The target was 7,8-dihydroneopterin aldolase from Actinomycetota.

Target sequence: MSDEVRVHVRGLEVFGRHGVLAEETALGQRFVVDLTVCLTECPGVGTDDIADTLDYARLADEVAAIVAGAPSRLLEHLAGRIADHVLDEPRAAWTEVTVRKPHVALPHTVGETAVTLRRGARG

Starting minibinder sequence: MTKKERKKILINLAKNQLPYVKEGAEYYEEFFKSGFEPTKVQLVQYKNFLESAKQLKILLKELKQ

Predicted complex (target, then binder):
């Protein structure tokens, strides 16, 4: 048996234009991403070298670029795009992506809406 | 959803967003003065805050009518 290493990025806030309402796309809004990546191996546990682990600073920048980029209508779709990008990492066994929309305008009092998607490596 | 319910939803959306985008634009203006090299995403975020702030002010004024 070997170590299971999970790398987390939590509370990544990015301005994005996702949503089904034309006003949401035009105005934009705050999105918050929580991300977990489970690694198939992490030699950095032993080597203490950033080259031997998942660089979460770079990952956060790349995910922020996705959220700031082309709009998705559904949070599920955006979460899927993020998950696909994360799974391009050869050492990723699976990822779990939560996209939160803190100030959703609904006819009800709602603190946020969110979608969580878990996706395994292809194959 | 009625016209009144839709307008109320849009007013709430705009009012919740306005302080966020105004503060965001101000943050990046101060960040650029500090001399740090902005990333591509940071530049995109700044532009988005400026555009959204302009659109939100116009929308709020129209929705009050």
């Amino acid at each position: 048996m070997s170590d299971e290493v999970r790398v987390h990025v939590r509370g990544l806030e990015v301005f994005g234009r996702h949503g089904v309402l034309a006003e949401e796309t035009a105005l934009g809004q705050r999105f918050v991403v929580d991300l977990t990546v489970c690694l198939t191996e992490c030699p950095g546990v032993g080597t203490d070298d950033i080259a031997d682990t998942l660089d979460y600073a770079r990952l956060a920048d790349e995910v922020a670029a996705i959220v700031a980029g082309a709009p998705s209508r559904l949070l599920e779709h955006l979460a899927g795009r993020i998950a696909d990008h994360v799974l391009d990492e050869p050492r990723a066994a699976w990822t779990e992506v939560t996209v939160r929309k803190p100030h959703v305008a609904l006819p009800h009092t709602v603190g946020e809406t969110a979608v969580t998607l878990r996706r395994g490596a292809r194959g | 959803m009625t016209k009144k319910e839709r307008k109320k939803i849009l007013i709430n959306l705009a009012k919740n967003q306005l302080p966020y985008v105004k503060e965001g634009a101000e943050y990046y203006e101060e960040f650029f003065k500090s001399g740090f090299e902005p990333t591509k995403v940071q530049l995109v975020q700044y532009k988005n805050f400026l555009e959204s702030a302009k659109q939100l002010k116009i929308l709020l004024k129209e929705l009050k009518q």

Nothing here was measured experimentally; all structures and binding effects were computational predictions.

The first variant carried Leu13→Trp in binder helix 1, where leucine had rested against target Leu27. It ranked far higher than the starting design and became the incumbent. Tryptophan kept that contact, reached target Glu23, Glu24, Val104 and Ala105, and hydrogen-bonded to Gln29 and the His103 backbone. The broad indole probably filled space between these target segments, outweighing a lost bond from binder Gln17 to the target's Gly28 backbone.

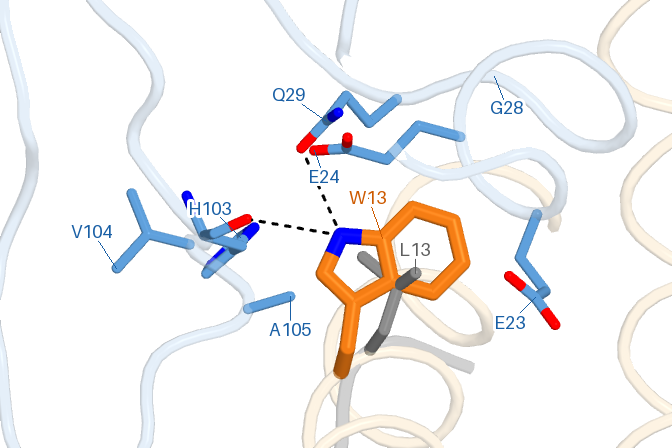
Leu13→Trp, with the old side chain gray, the new one orange, and target residues including Glu23, Gln29 and His103 blue. The close-ups each come from a single predicted structure, whose polar contacts are dashed; the text follows the consensus of the predictions, so the two can differ.

Phe49→Ala removed a helix 2 ring that had lain against target Phe15. The mutation was predicted to weaken binding greatly and was dropped. Alanine made no lasting target contact, and binder Tyr20 and Val21 also lost interactions with Phe15, suggesting that the ring supported a wider patch along this target strand.

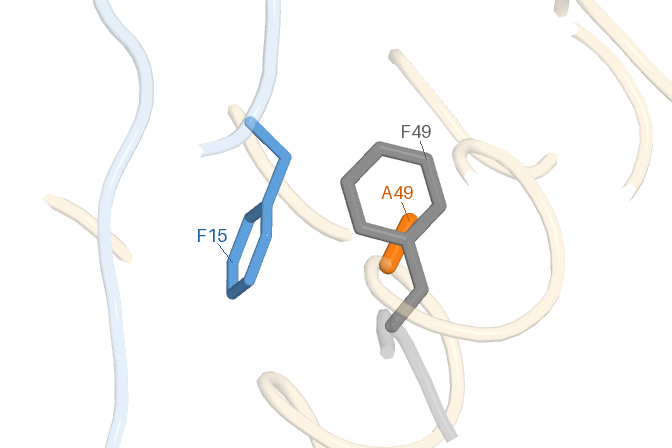
Phe49→Ala beside target Phe15.

Asn16→Gly deleted a helix 1 side chain that had touched target His103. The ranking was essentially unchanged, and the incumbent stayed. Glycine only grazed the histidine, so this loop contact probably contributed little.

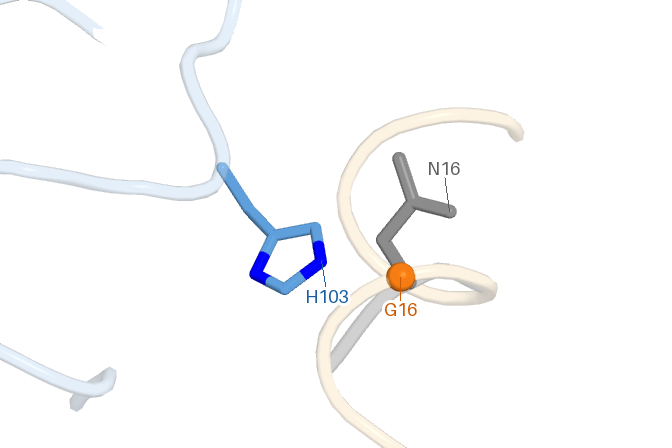
Asn16→Gly beside target His103.

In helix 2, Asn48→Ala replaced a residue that had contacted target Phe15 and hydrogen-bonded to Arg17. The variant underperformed in silico and was set aside. Alanine still met Phe15 but had no amide oxygen to offer the arginine, which likely explained the loss.

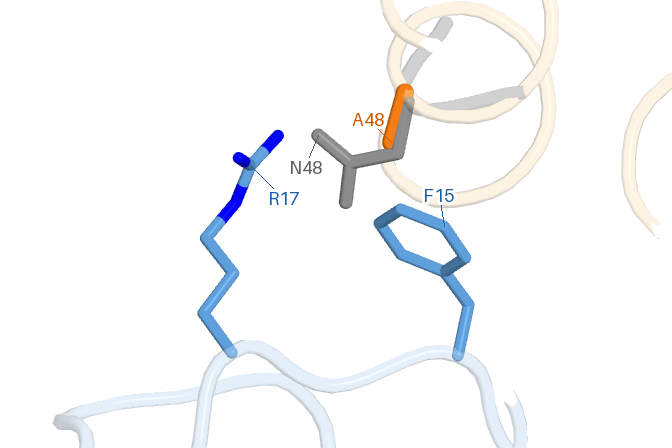
Asn48→Ala with target Phe15 and Arg17.

Tyr20→Trp enlarged a helix 1 residue that had hydrogen-bonded to the target's Phe15 backbone and leaned on Arg30. It ranked about level with the incumbent and was not adopted. Tryptophan bonded to target Glu13 instead and touched Val14, Phe15, Gln29 and Arg30. The wider footprint apparently brought no net benefit.

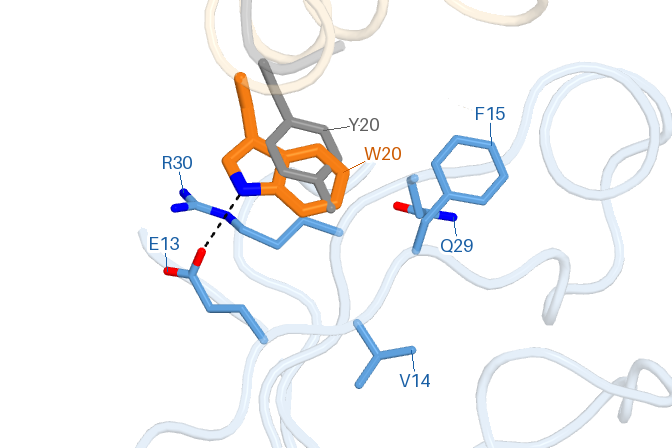
Tyr20→Trp with target Glu13, Phe15 and Arg30.

The next variant combined Ile11→Lys and Trp13→Tyr in helix 1 with Glu51→Asp in helix 2. Of the old residues, only Trp13 had steadily engaged the target, bridging its Glu23 helix and His103 loop. The result was a predicted loss, and none was kept. Tyrosine bonded to the target's Gly28 backbone and still touched Leu27, Gln29 and Ala105, but gave up Glu23, Glu24, His103 and Val104. Binder Lys11 stayed clear, and Asp51 merely brushed target Arg17. The smaller ring was the likeliest cause, though it was not tested alone.

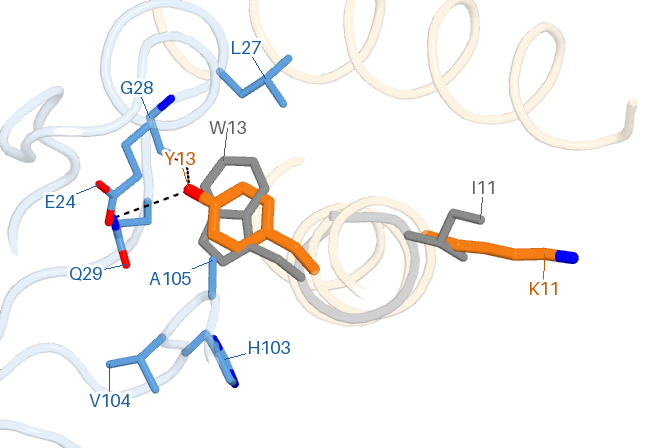
Trp13→Tyr and Ile11→Lys, with target Leu27, Gly28, Gln29 and Ala105.

Arg6→Gln, Leu10→Asn and Asn16→Ser came together in helix 1. Arg6 had formed a salt bridge with target Glu23, Leu10 had sat against the same glutamate, and Asn16 had met target His103. The variant ranked far lower and was discarded. Asn10 hydrogen-bonded to Glu23, but Gln6 and Ser16 scarcely reached the target, and binder Trp13 lost its bond to target Gln29. A neutral hydrogen bond may have been a poor substitute for the charge pair, although the individual effects were not separated.

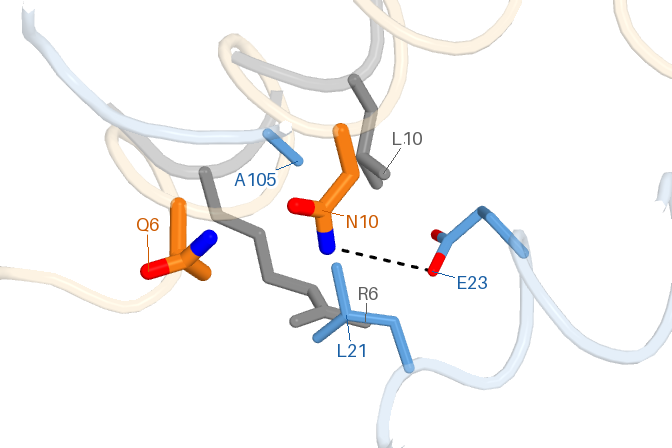
Leu10→Asn and Arg6→Gln, with target Leu21, Glu23 and Ala105.

Another variant joined Ile9→Val and Trp13→Tyr in helix 1 to Ser52→Ala in helix 2. Ile9 had covered target Ala105, Leu106 and Pro107, one turn from the bridging Trp13, while Ser52 had touched target Phe15 and bonded to the Leu27 backbone. A large predicted loss left the incumbent in place. Valine preserved the loop contacts, but tyrosine again spanned less surface, and alanine lacked the backbone bond. Binder Tyr20 also lost its bond to target Phe15. These deficits plausibly added up.

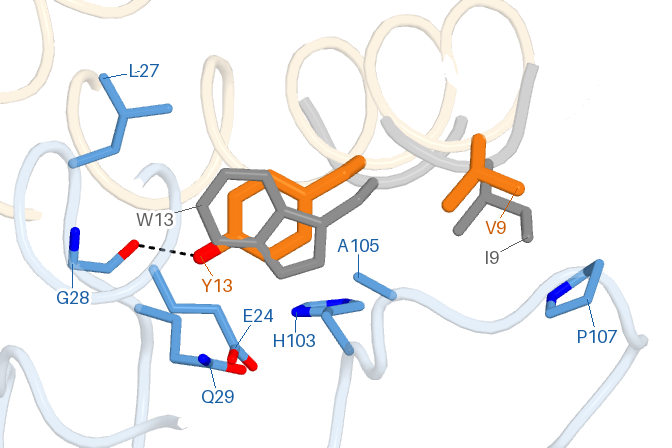
Trp13→Tyr and Ile9→Val, with target Leu27, Gln29, Ala105 and Pro107.

Leu10→Tyr put an aromatic ring where leucine had adjoined target Glu23. It underperformed badly in silico and was rejected. Tyrosine still touched the glutamate, but the salt bridge from binder Arg6 disappeared, as did the bonds from Trp13 to target Gln29 and from Tyr20 to target Phe15. The bulkier ring may have displaced its neighbors and shifted helix 1.

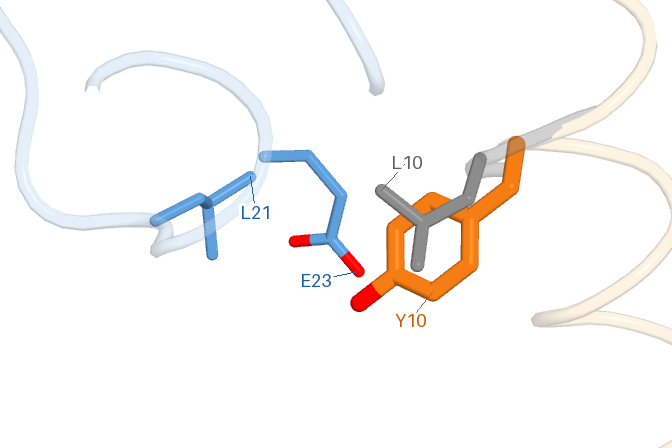
Leu10→Tyr with target Leu21 and Glu23.

Ser52→Ala was then tried alone, removing the hydroxyl that had bonded to the target's Leu27 backbone. It ranked lower, so serine stayed. Alanine retained contact with target Phe15, but the bond was gone and binder Leu56 no longer rested on Leu27. The small polar side chain probably helped hold helix 2 against that part of the target.

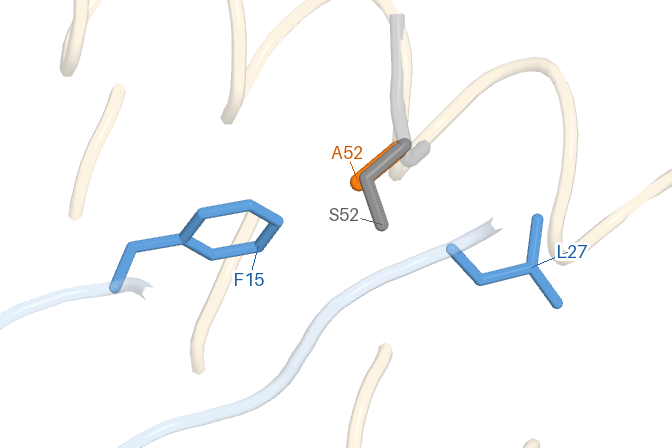
Ser52→Ala with target Phe15 and Leu27.

Asn48→Phe exchanged the amide that had touched target Phe15 and bonded to Arg17 for a nonpolar ring. This was predicted to weaken binding sharply and was not carried forward. Phenylalanine lay against both residues without a hydrogen bond, and binder Tyr20 lost its bond to the Phe15 backbone. As with alanine, the missing polar group likely mattered, and crowding may have added to the cost.

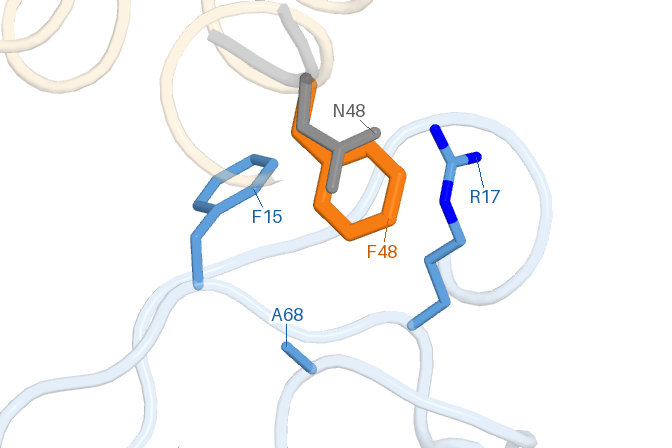
Asn48→Phe with target Phe15, Arg17 and Ala68.

Ile9→Tyr, Asn16→Arg and Asn48→Ser altered residues that had contacted, respectively, the target's Ala105–Pro107 stretch, His103, and Phe15 with Arg17. The combination ranked far lower and was dropped. Tyr9 missed target Pro107, Arg16 traded His103 for a bond to the target's Val104 backbone, and Ser48 no longer bonded to target Arg17. That lost bond fit the other results at position 48, but no single mutation could be blamed.

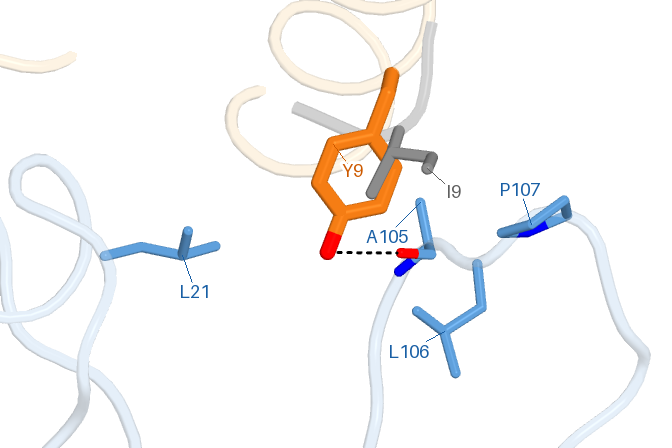
Ile9→Tyr with target Ala105, Leu106 and Pro107.

Tyr20→Leu removed the phenol that had bonded to the target's Phe15 backbone and touched Arg30. The variant outperformed the incumbent in silico and replaced it. Leucine nestled against target Arg30 and Pro102, while binder Gln17 gained bonds to target Gln29 and the Pro102 and His103 backbones. Although binder Trp13 lost its own bond to His103, the compact hydrophobic side chain may have let helix 1 settle better against the loop.

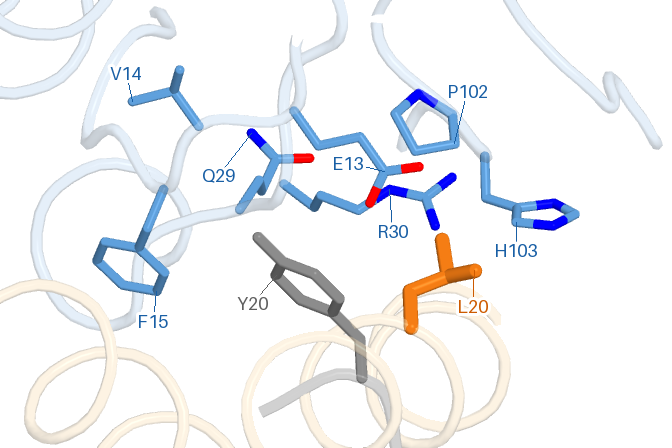
Tyr20→Leu with target Phe15, Arg30 and Pro102.

On this new incumbent, Leu20→Trp, Ser34→Thr and Phe49→Ala were combined. Leu20 had met target Arg30 and Pro102, Phe49 had met target Phe15 and Arg30, and Ser34 in helix 1 had made no stable contact. The predicted loss was large, and the incumbent remained. Trp20 kept only Arg30, neither Thr34 nor Ala49 engaged the target, and the new bonds from binder Gln17 vanished. Removing Phe49 was probably a major cause, given its earlier effect alone.

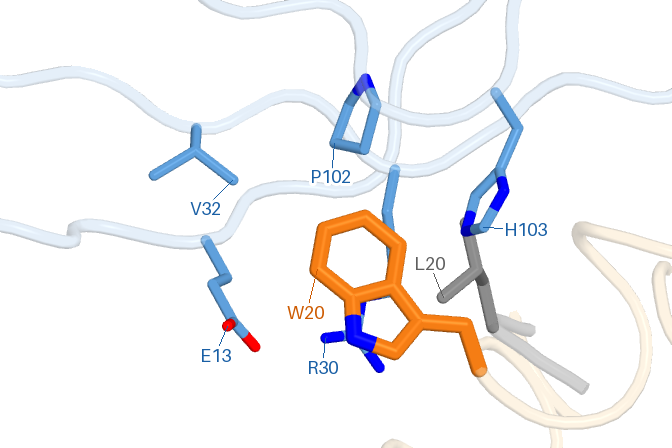
Leu20→Trp with target Arg30, Pro102 and His103.

Gln17→Asn in helix 1 was accompanied by Val41→Thr and Leu59→Phe in helix 2. Gln17 had bonded to target Gln29, Pro102 and His103; Val41 by then had no steady partner, and Leu59 only skimmed target Leu27. The set was predicted to strengthen binding and became the incumbent. Asn17 hardly reached the former partners, but Thr41 hydrogen-bonded to target Asp61 and touched Ala64 and Ala65. Binder Thr39 also bonded to Asp61, and Phe59 covered target Glu23 and Leu27. Better anchoring at both ends of helix 2 may have outweighed the lost bonds, though no mutation was isolated.

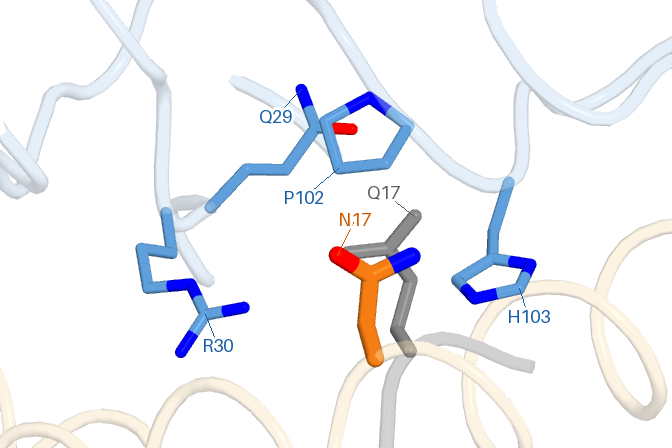
Gln17→Asn with target Gln29, Pro102 and His103.

Asn16→Gly was tried again in this background, where asparagine still contacted target His103. Predicted binding was about the same, and asparagine was retained. Glycine once more made only glancing contact, reinforcing the inference that this side chain mattered little.

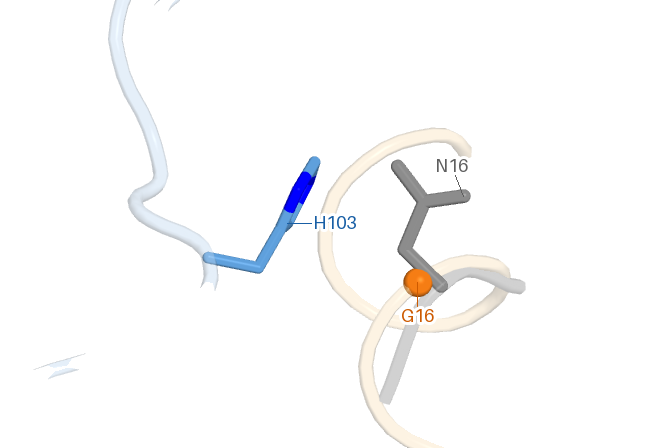
Asn16→Gly near target His103.

The best design overall carried Leu13→Trp, Gln17→Asn, Tyr20→Leu, Val41→Thr and Leu59→Phe. It ranked far higher than the start, with a confidently predicted interface.

Final sequence: MTKKERKKILINWAKNNLPLVKEGAEYYEEFFKSGFEPTKTQLVQYKNFLESAKQLKIFLKELKQ

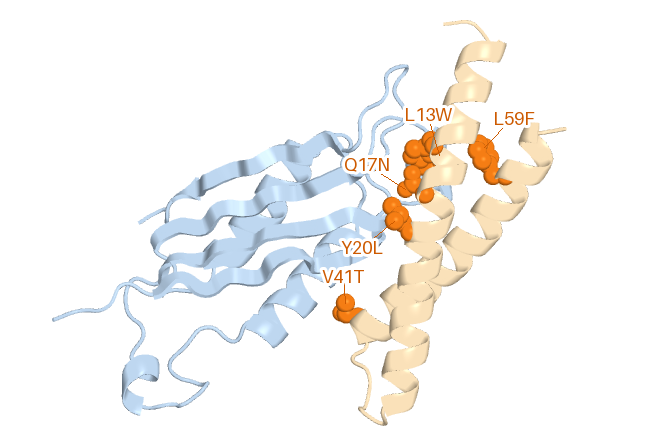
The final complex, with the target pale blue, the binder pale orange, and side chains that differ from the start as orange spheres.

The predictions favored large aromatic anchors on the binder: Trp13 between the target's Glu23 helix and His103 loop, and Phe49 against target Phe15. They preferred leucine to tyrosine at binder positions 10 and 20, beside target Glu23 and Arg30 respectively. Small polar residues suited helix 2, with Ser52 bonding to the target's Leu27 backbone and Asn48 outranking both alanine and phenylalanine, although its bond to target Arg17 was absent from the final model.

With evidence only from combined mutations, the predictions also favored a positive Arg6 opposite target Glu23, an aliphatic Ile9 on the target's Ala105–Pro107 stretch, a hydroxyl at position 41 for target Asp61, and an aromatic Phe59 over target Leu27. Binder position 16 tolerated glycine. The changes to avoid, in silico, were shrinking the aromatic anchors, placing bulky rings at positions 10 or 48, and stripping the polar groups from positions 48 or 52.